# Substitutions in a minibinder against sigma-70

The target was RNA polymerase subunit sigma-70 from an unclassified Streptomyces, possibly just one domain of it.

Target sequence: MATGDDDGLLAVLDPDVMARSGAAVTTGAAAVARGASSYAHLAAAARPALVDGATGLVVLVDGRVERALAFTFVGGGRIALIDVTSDPGRLSQLNVTLPWFRN

Starting binder sequence: MDEEEKERAKTILRFKFERLWELAKRNKTRSARRYFRSELRDLRRIYAENFPDDDDLSLINVMYFLYPALDD

Backbone model:
Amino acid sequence: MATGDDDGLLAVLDPDVMARSGAAVTTGAAAVARGASSYAHLAAAARPALVDGATGLVVLVDGRVERALAFTFVGGGRIALIDVTSDPGRLSQLNVTLPWFRN
Amino acid sequence: MDEEEKERAKTILRFKFERLWELAKRNKTRSARRYFRSELRDLRRIYAENFPDDDDLSLINVMYFLYPALDD
Repeated sequence: MATGDDDGLLAVLDPDVMARSGAAVTTGAAAVARGASSYAHLAAAARPALVDGATGLVVLVDGRVERALAFTFVGGGRIALIDVTSDPGRLSQLNVTLPWFRN
Repeated sequence: MDEEEKERAKTILRFKFERLWELAKRNKTRSARRYFRSELRDLRRIYAENFPDDDDLSLINVMYFLYPALDD
């Protein structure tokens, strides 16, 4: 709500969206949008990906996946759940494919 | 709208979205970012309104989620 990008992110987040990272949970579109802004410095390293077959994001550092976000969607492709994986052991078990629009 | 017309419309919108995204990555001035953000928002809205059940909408929404992260 307080960020300058609230209108944009609120259009793609379910009002009751939940973001999970280990034991940490953030609930609600405004709270999740604020959390996304705190990761803005990683934008250059983030890429769209399929994470275990689901549309998501990966953060690449030196060609290695250092973080993965798996997304669960509701109607209109709105994001309802974001599962953040940062543990190297769990990351090595994810099936990651890097889709992108064709030119 | 028949299926061929729908697919053509989707292809045009996806191409415009991708092209504009690539321009936004290259042009990081505040005024350019406001322009691109507004244009990307409008393209996403048009896609969502016309093709709400299309699988590519999820990818467009994820890409749109990334846009604020280009602000460093």

Every structure and outcome here reflects a model's prediction of the interface, and none was measured in a lab.

## Design 1

Following E18S, R44L and A69L, predicted binding fell far below that of the starting design. Binder E18 had rested against target F101, R44 against target V12, and A69, in the third helix, against target A40. The variant could not be placed reliably, leaving no new contacts to explain the drop.

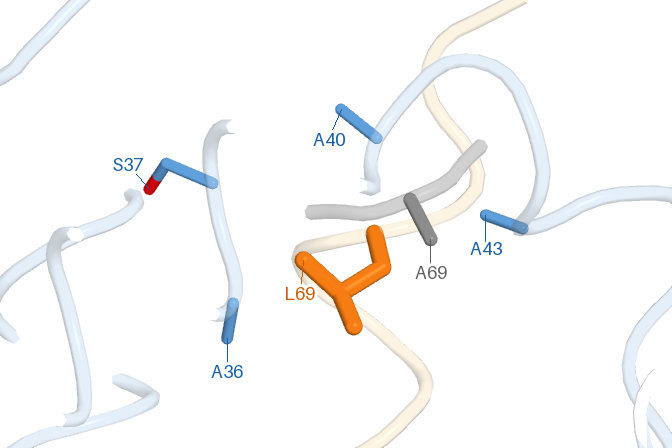
A69L near target A36, S37, A40 and A43, with the old side chain gray, the new one orange and target residues blue. Throughout, dashed lines are the polar contacts of just the one model drawn; only those that persist from model to model count as bonds in the text.

## Design 2

R37E, Y64D and L70K were predicted to make the binder far less potent than the current lead, still the starting design. Binder Y64 had covered target G8 and V12, L70 had grazed target A43, and R37 had no stable partner. No dependable complex emerged, though charges beside nonpolar surface could plausibly have been costly.

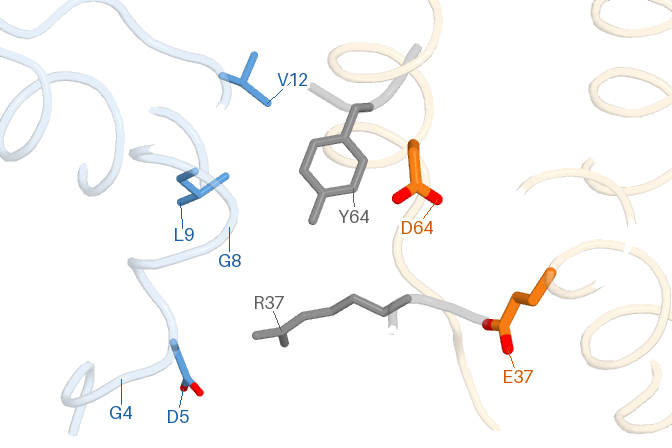
Y64D and R37E near target G4, D5, G8, L9 and V12.

## Design 3

Modelled binding after E18A, L57Y and F65I was much weaker. Binder E18 had touched target F101 and binder L57 target G76, while F65 had occupied a hydrophobic patch of target L9, L13, A36, F71, I79 and I82. A smaller isoleucine might underfill that patch, but the variant's placement was too uncertain to tell.

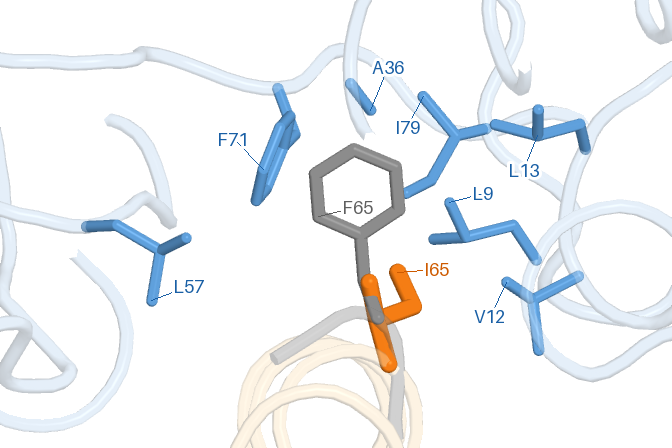
F65I among target L9, V12, L13, A36, L57, F71 and I79.

## Design 4

The prediction for E22D, Y64E and A69F suggested poorer binding. Binder F69 reached beyond target A40 to L9, A36 and S37, but E64 gave up the tyrosine's packing on target G8 and V12. Position 22 had no steady partner either way. Contacts with target G76 and F101 also slipped, so the losses may have outweighed the ring's added reach.

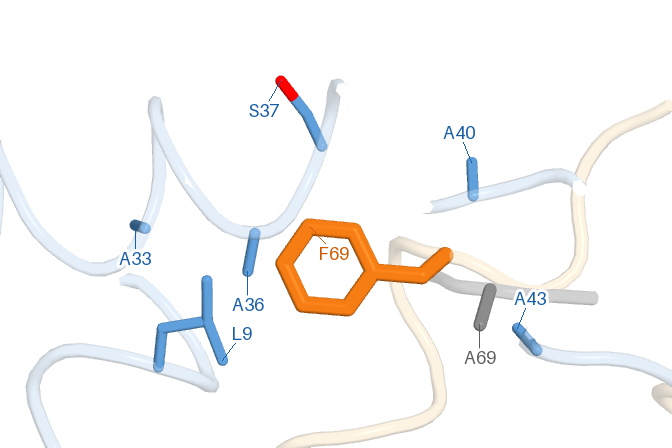
A69F near target L9, A33, A36, S37, A40 and A43.

## Design 5

Following R44V, P52L and A69Y, computed binding was sharply reduced. Binder R44 had lain against target V12, A69 against target A40, and the loop residue P52 had brushed target G76. Without a trustworthy model of the new complex, the cause remained open.

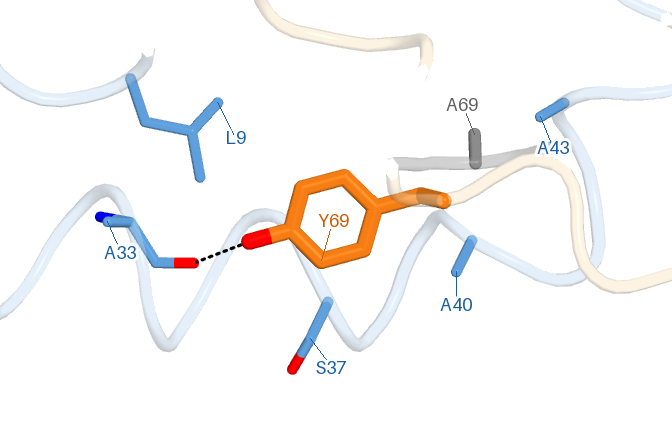
A69Y near target L9, A33, S37, A40 and A43.

## Design 6

E18K, L66I and P68V were predicted to make the binder more potent, and all were carried forward in a new lead. Binder K18 stayed on target F101. I66 kept target A46 and L57 and added R47 and P48, while V68 added target G8 to L9. Valine also restores the backbone NH that proline lacks, which may have steadied the third helix.

Elsewhere, binder W21, L59 and I60 picked up target P48, P99 and F101, respectively, although binder Y64 lost its packing and V62 left target L57. Broader nonpolar contact was a plausible explanation, but no substitution could be credited alone.

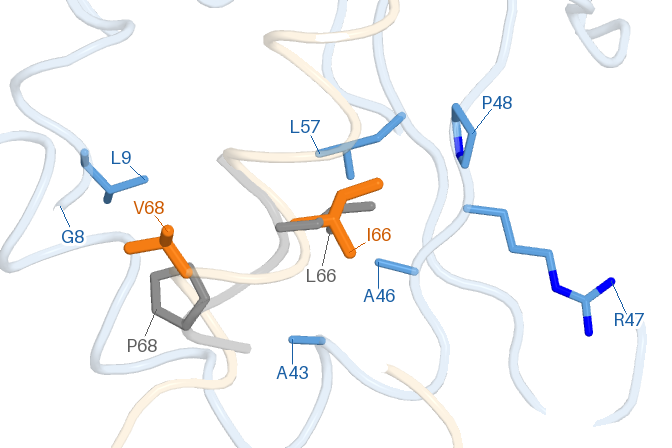
L66I and P68V near target G8, L9, A43, A46, R47, P48 and L57.

## Design 7

Predicted binding after K25S was about the same, so the lead was kept. Binder K25, in the first helix, had hydrogen-bonded to the backbone of target A43 and A46, which the short serine no longer reached. Either those bonds contributed little, or a new salt bridge from binder R37 to target D7 compensated.

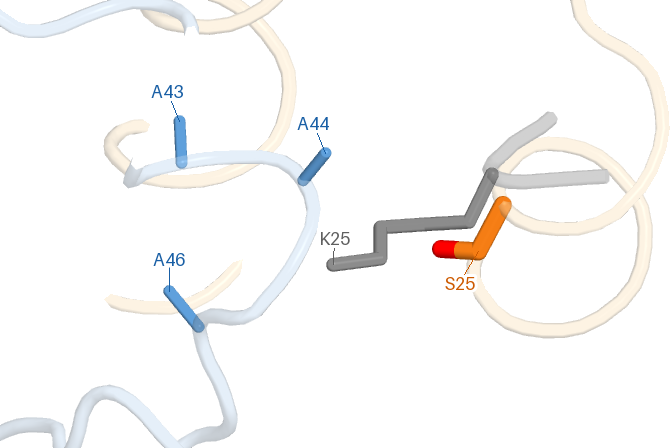
K25S near target A43, A44 and A46.

## Design 8

Modelling R44M, V68K and L70W suggested far poorer binding. Binder R44 had contacted target V12, V68 target G8 and L9, and L70 target A43 and A44. No convincing arrangement was found, so any penalty from placing lysine's charge beside target L9 remained conjecture.

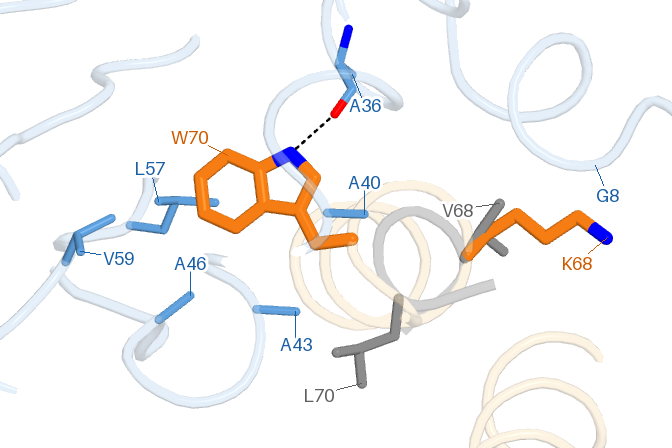
L70W and V68K near target G8, A36, A40, A43, A46, L57 and V59.

## Design 9

Following R14H, L57Q and L70F, predicted binding dropped steeply. Binder H14 only skimmed target F101, where arginine had packed, and Q57 lost leucine's contact with target G76. F70 left target A44 and spread across Y39, A43, A46 and L57. Binder D56 also lost target F101, so loosening around the target's loops may have mattered more than the ring's new contacts.

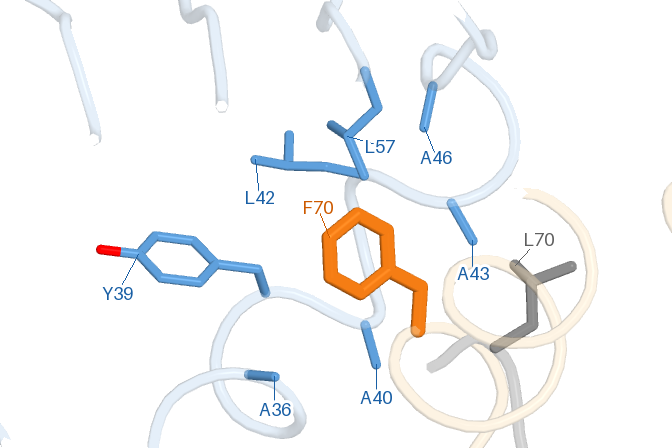
L70F near target A36, Y39, A40, L42, A43, A46 and L57.

## Design 10

A69L alone was predicted to make the binder more potent, and it joined the lead. Binder A69 had only grazed target A36, A40 and A43, whereas leucine packed against A36, probably filling space beside that small side chain. Binder R37 also gained a salt bridge to target D7, and D72 a hydrogen bond to target S37. The same substitution had appeared in design 1, where its companions or the earlier background may have masked its value.

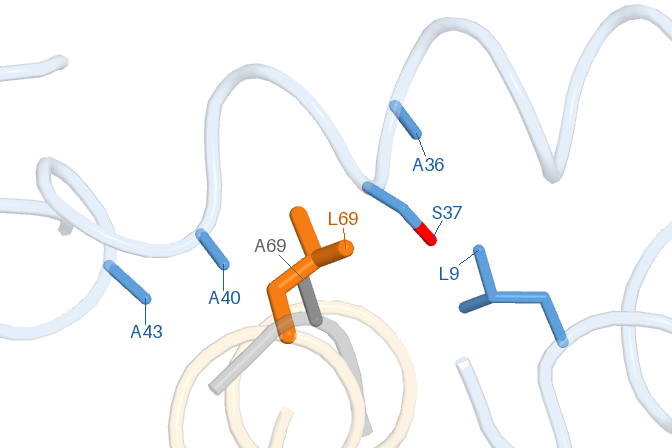
A69L near target L9, A36, S37, A40 and A43.

## Design 11

Computed binding after R37Y, N61R and Y64L was far weaker. Binder N61 had packed on target V12 and hydrogen-bonded to the backbone of G76 and G77. Arginine kept the G77 bond and touched target F73 but lost G76 and V12, suggesting that the compact amide fitted this loop better. Binder Y37 reached the backbone of target G8 but could not keep the salt bridge to D7, and L64 lost tyrosine's hydrogen bond to the D7 backbone.

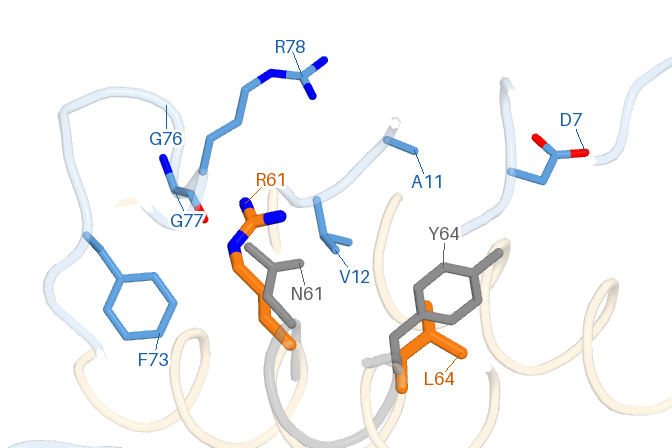
N61R and Y64L near target D7, A11, V12, F73, G76, G77 and R78.

## Design 12

The prediction for R45V, D55N and V68E pointed to poorer binding. Binder V45 lost arginine's salt bridge to target D6, and N55 lost aspartate's bridge to target R102. E68 still packed on target G8 and L9, but brought negative charge near the acidic D6 and D7, and the bridge from binder R37 to D7 vanished. Poorer charge matching was a reasonable inference.

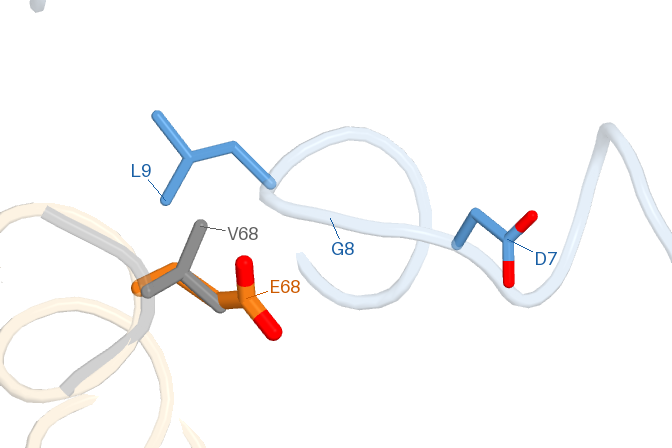
V68E near target D7, G8 and L9.

## Design 13

Following L70F alone, predicted binding was essentially unaltered, and the lead kept leucine. The ring lay on target A43 and A44, just as leucine had. Binder M63 gained target F101, while salt bridges to target D7 and R102 disappeared, suggesting that those bridges were not essential. The result also made R14H and L57Q likelier causes of the drop in design 9.

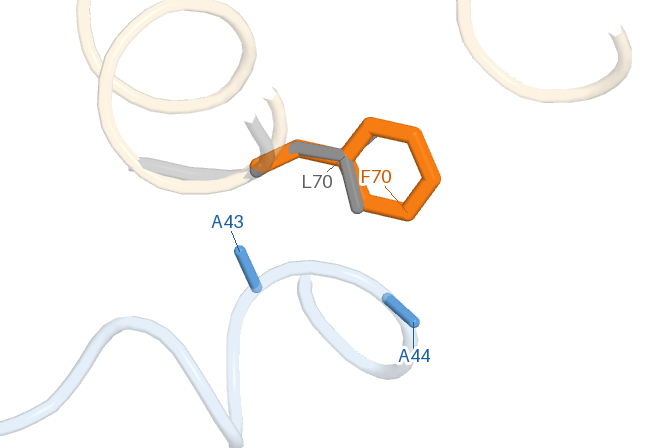
L70F beside target A43 and A44.

## Design 14

R14K, K25R and D72Q were predicted to make the binder more potent, and all entered the lead. Binder K14 kept target F101 but lost N103, and Q72 preserved the hydrogen bond to target S37. R25 added the backbone of target A43 to lysine's bonds with A44 and A46, despite lying near the positive target R47. Arginine can donate to several carbonyls at once, but it was not tested alone, and the neutral K25S result cautioned against crediting it.

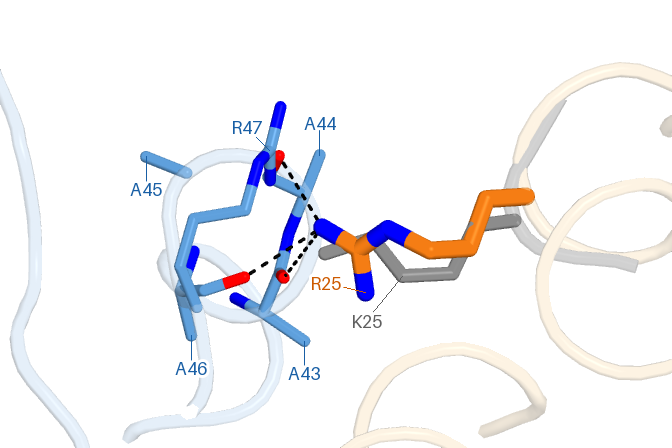
K25R near target A43, A44, A45, A46 and R47.

## Design 15

Modelled binding after S58R was about the same, and serine was retained. Both binder side chains packed on target F73, so the extra length and charge found no new partner. A hydrogen bond appeared between binder Y64 and the backbone of target D6, without evident benefit.

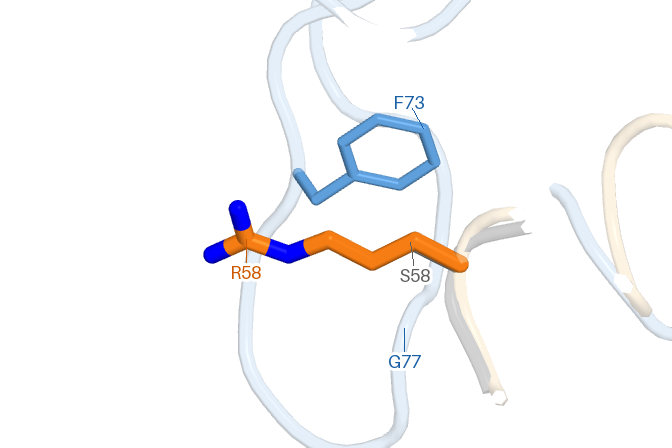
S58R near target F73 and G77.

## Design 16

Modelling R44W, P52G and L70F suggested poorer binding. Binder W44 added target A11 to V12, F70 stayed on target A43 and A44, and G52 lost proline's light contact with target G76 and G77. These contacts did little to explain the decline. Since L70F had been neutral earlier, a more flexible loop or the loss of arginine's charge seemed likelier causes.

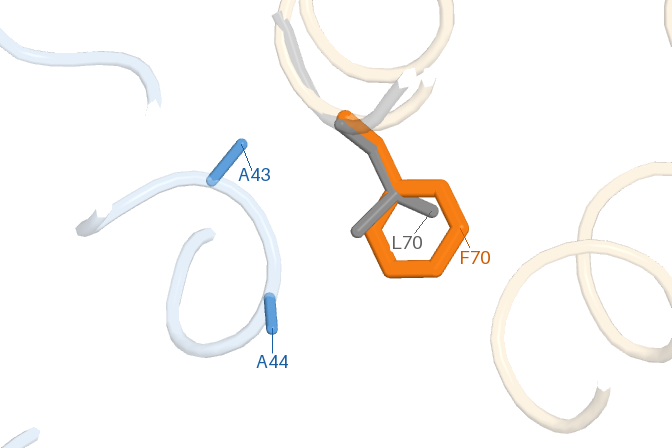
L70F beside target A43 and A44.

## Design 17

Following L59W, N61I and F65V, predicted binding was reduced. Binder W59 kept target P99 and reached P48, A49, L50 and T55, but left F101. I61 made nonpolar contacts, yet its side chain could not replace asparagine's hydrogen bonds to target G76 and G77. V65 retained only target L9, losing V12, L57 and F71. As in design 3, shrinking binder F65 accompanied a decline, consistent with that patch needing a large side chain.

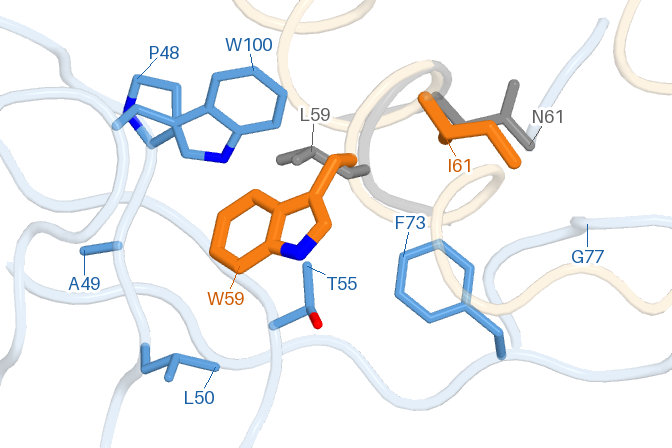
L59W and N61I near target P48, A49, L50, T55, F73, G77 and W100.

## Design 18

D71A was predicted to leave the binder about as potent as the current lead, and it was not adopted. Neither side chain at this position in the third helix made steady contact with the target. Binder R25 lost its hydrogen bond to target A43 at no apparent cost.

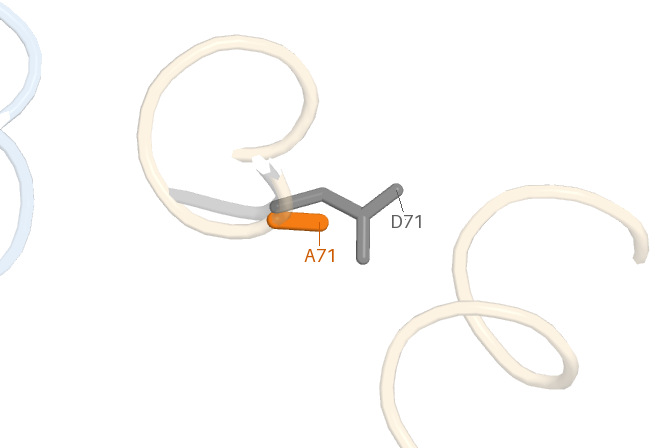
D71A, with no target residue close enough to be drawn.

## What the predictions favor

Design 14 was the best overall, with a confidently modelled interface and far better predicted binding than the start. It carried R14K, E18K, K25R, L66I, P68V, A69L and D72Q.

Final binder sequence: MDEEEKERAKTILKFKFKRLWELARRNKTRSARRYFRSELRDLRRIYAENFPDDDDLSLINVMYFIYVLLDQ

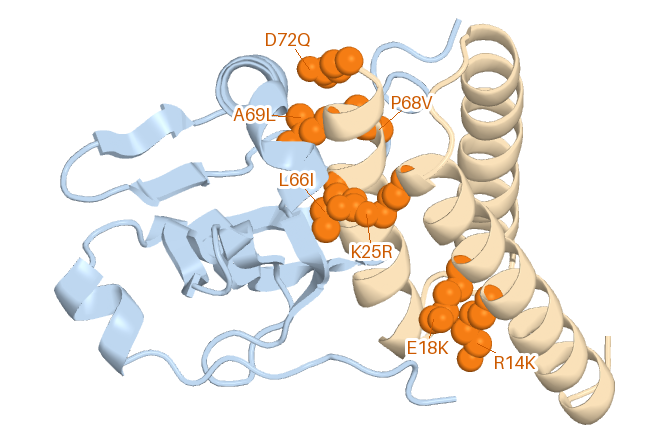
The final complex, with the target pale blue, the binder pale orange and side chains that differ from the start as orange spheres.

The predictions favored a largely hydrophobic third helix laid across the target. At its center, the large ring of binder F65 met target L9, V12, L57 and F71, flanked by the aliphatic V62 and I66 around target P48. Binder V68 covered target G8 and L9, and leucine at 69, against target A36, was the only substitution shown to help alone. Binder L59, I60, K14 and K18 gathered around target F101.

Polar groups were favored where they had partners: the compact amide of binder N61 at the backbone of target G76 and G77, R25 at the backbone of target A43, A44 and A46, and R45 opposite target D6. Extra bulk at binder 58 or 70 brought no gain, and position 71 tolerated alanine.

The changes to avoid were inferred from combined substitutions, so they remain tentative. The predictions disfavored shrinking binder F65, putting charge at 64 or 68, replacing L57 or N61, and exchanging R44 for a nonpolar residue.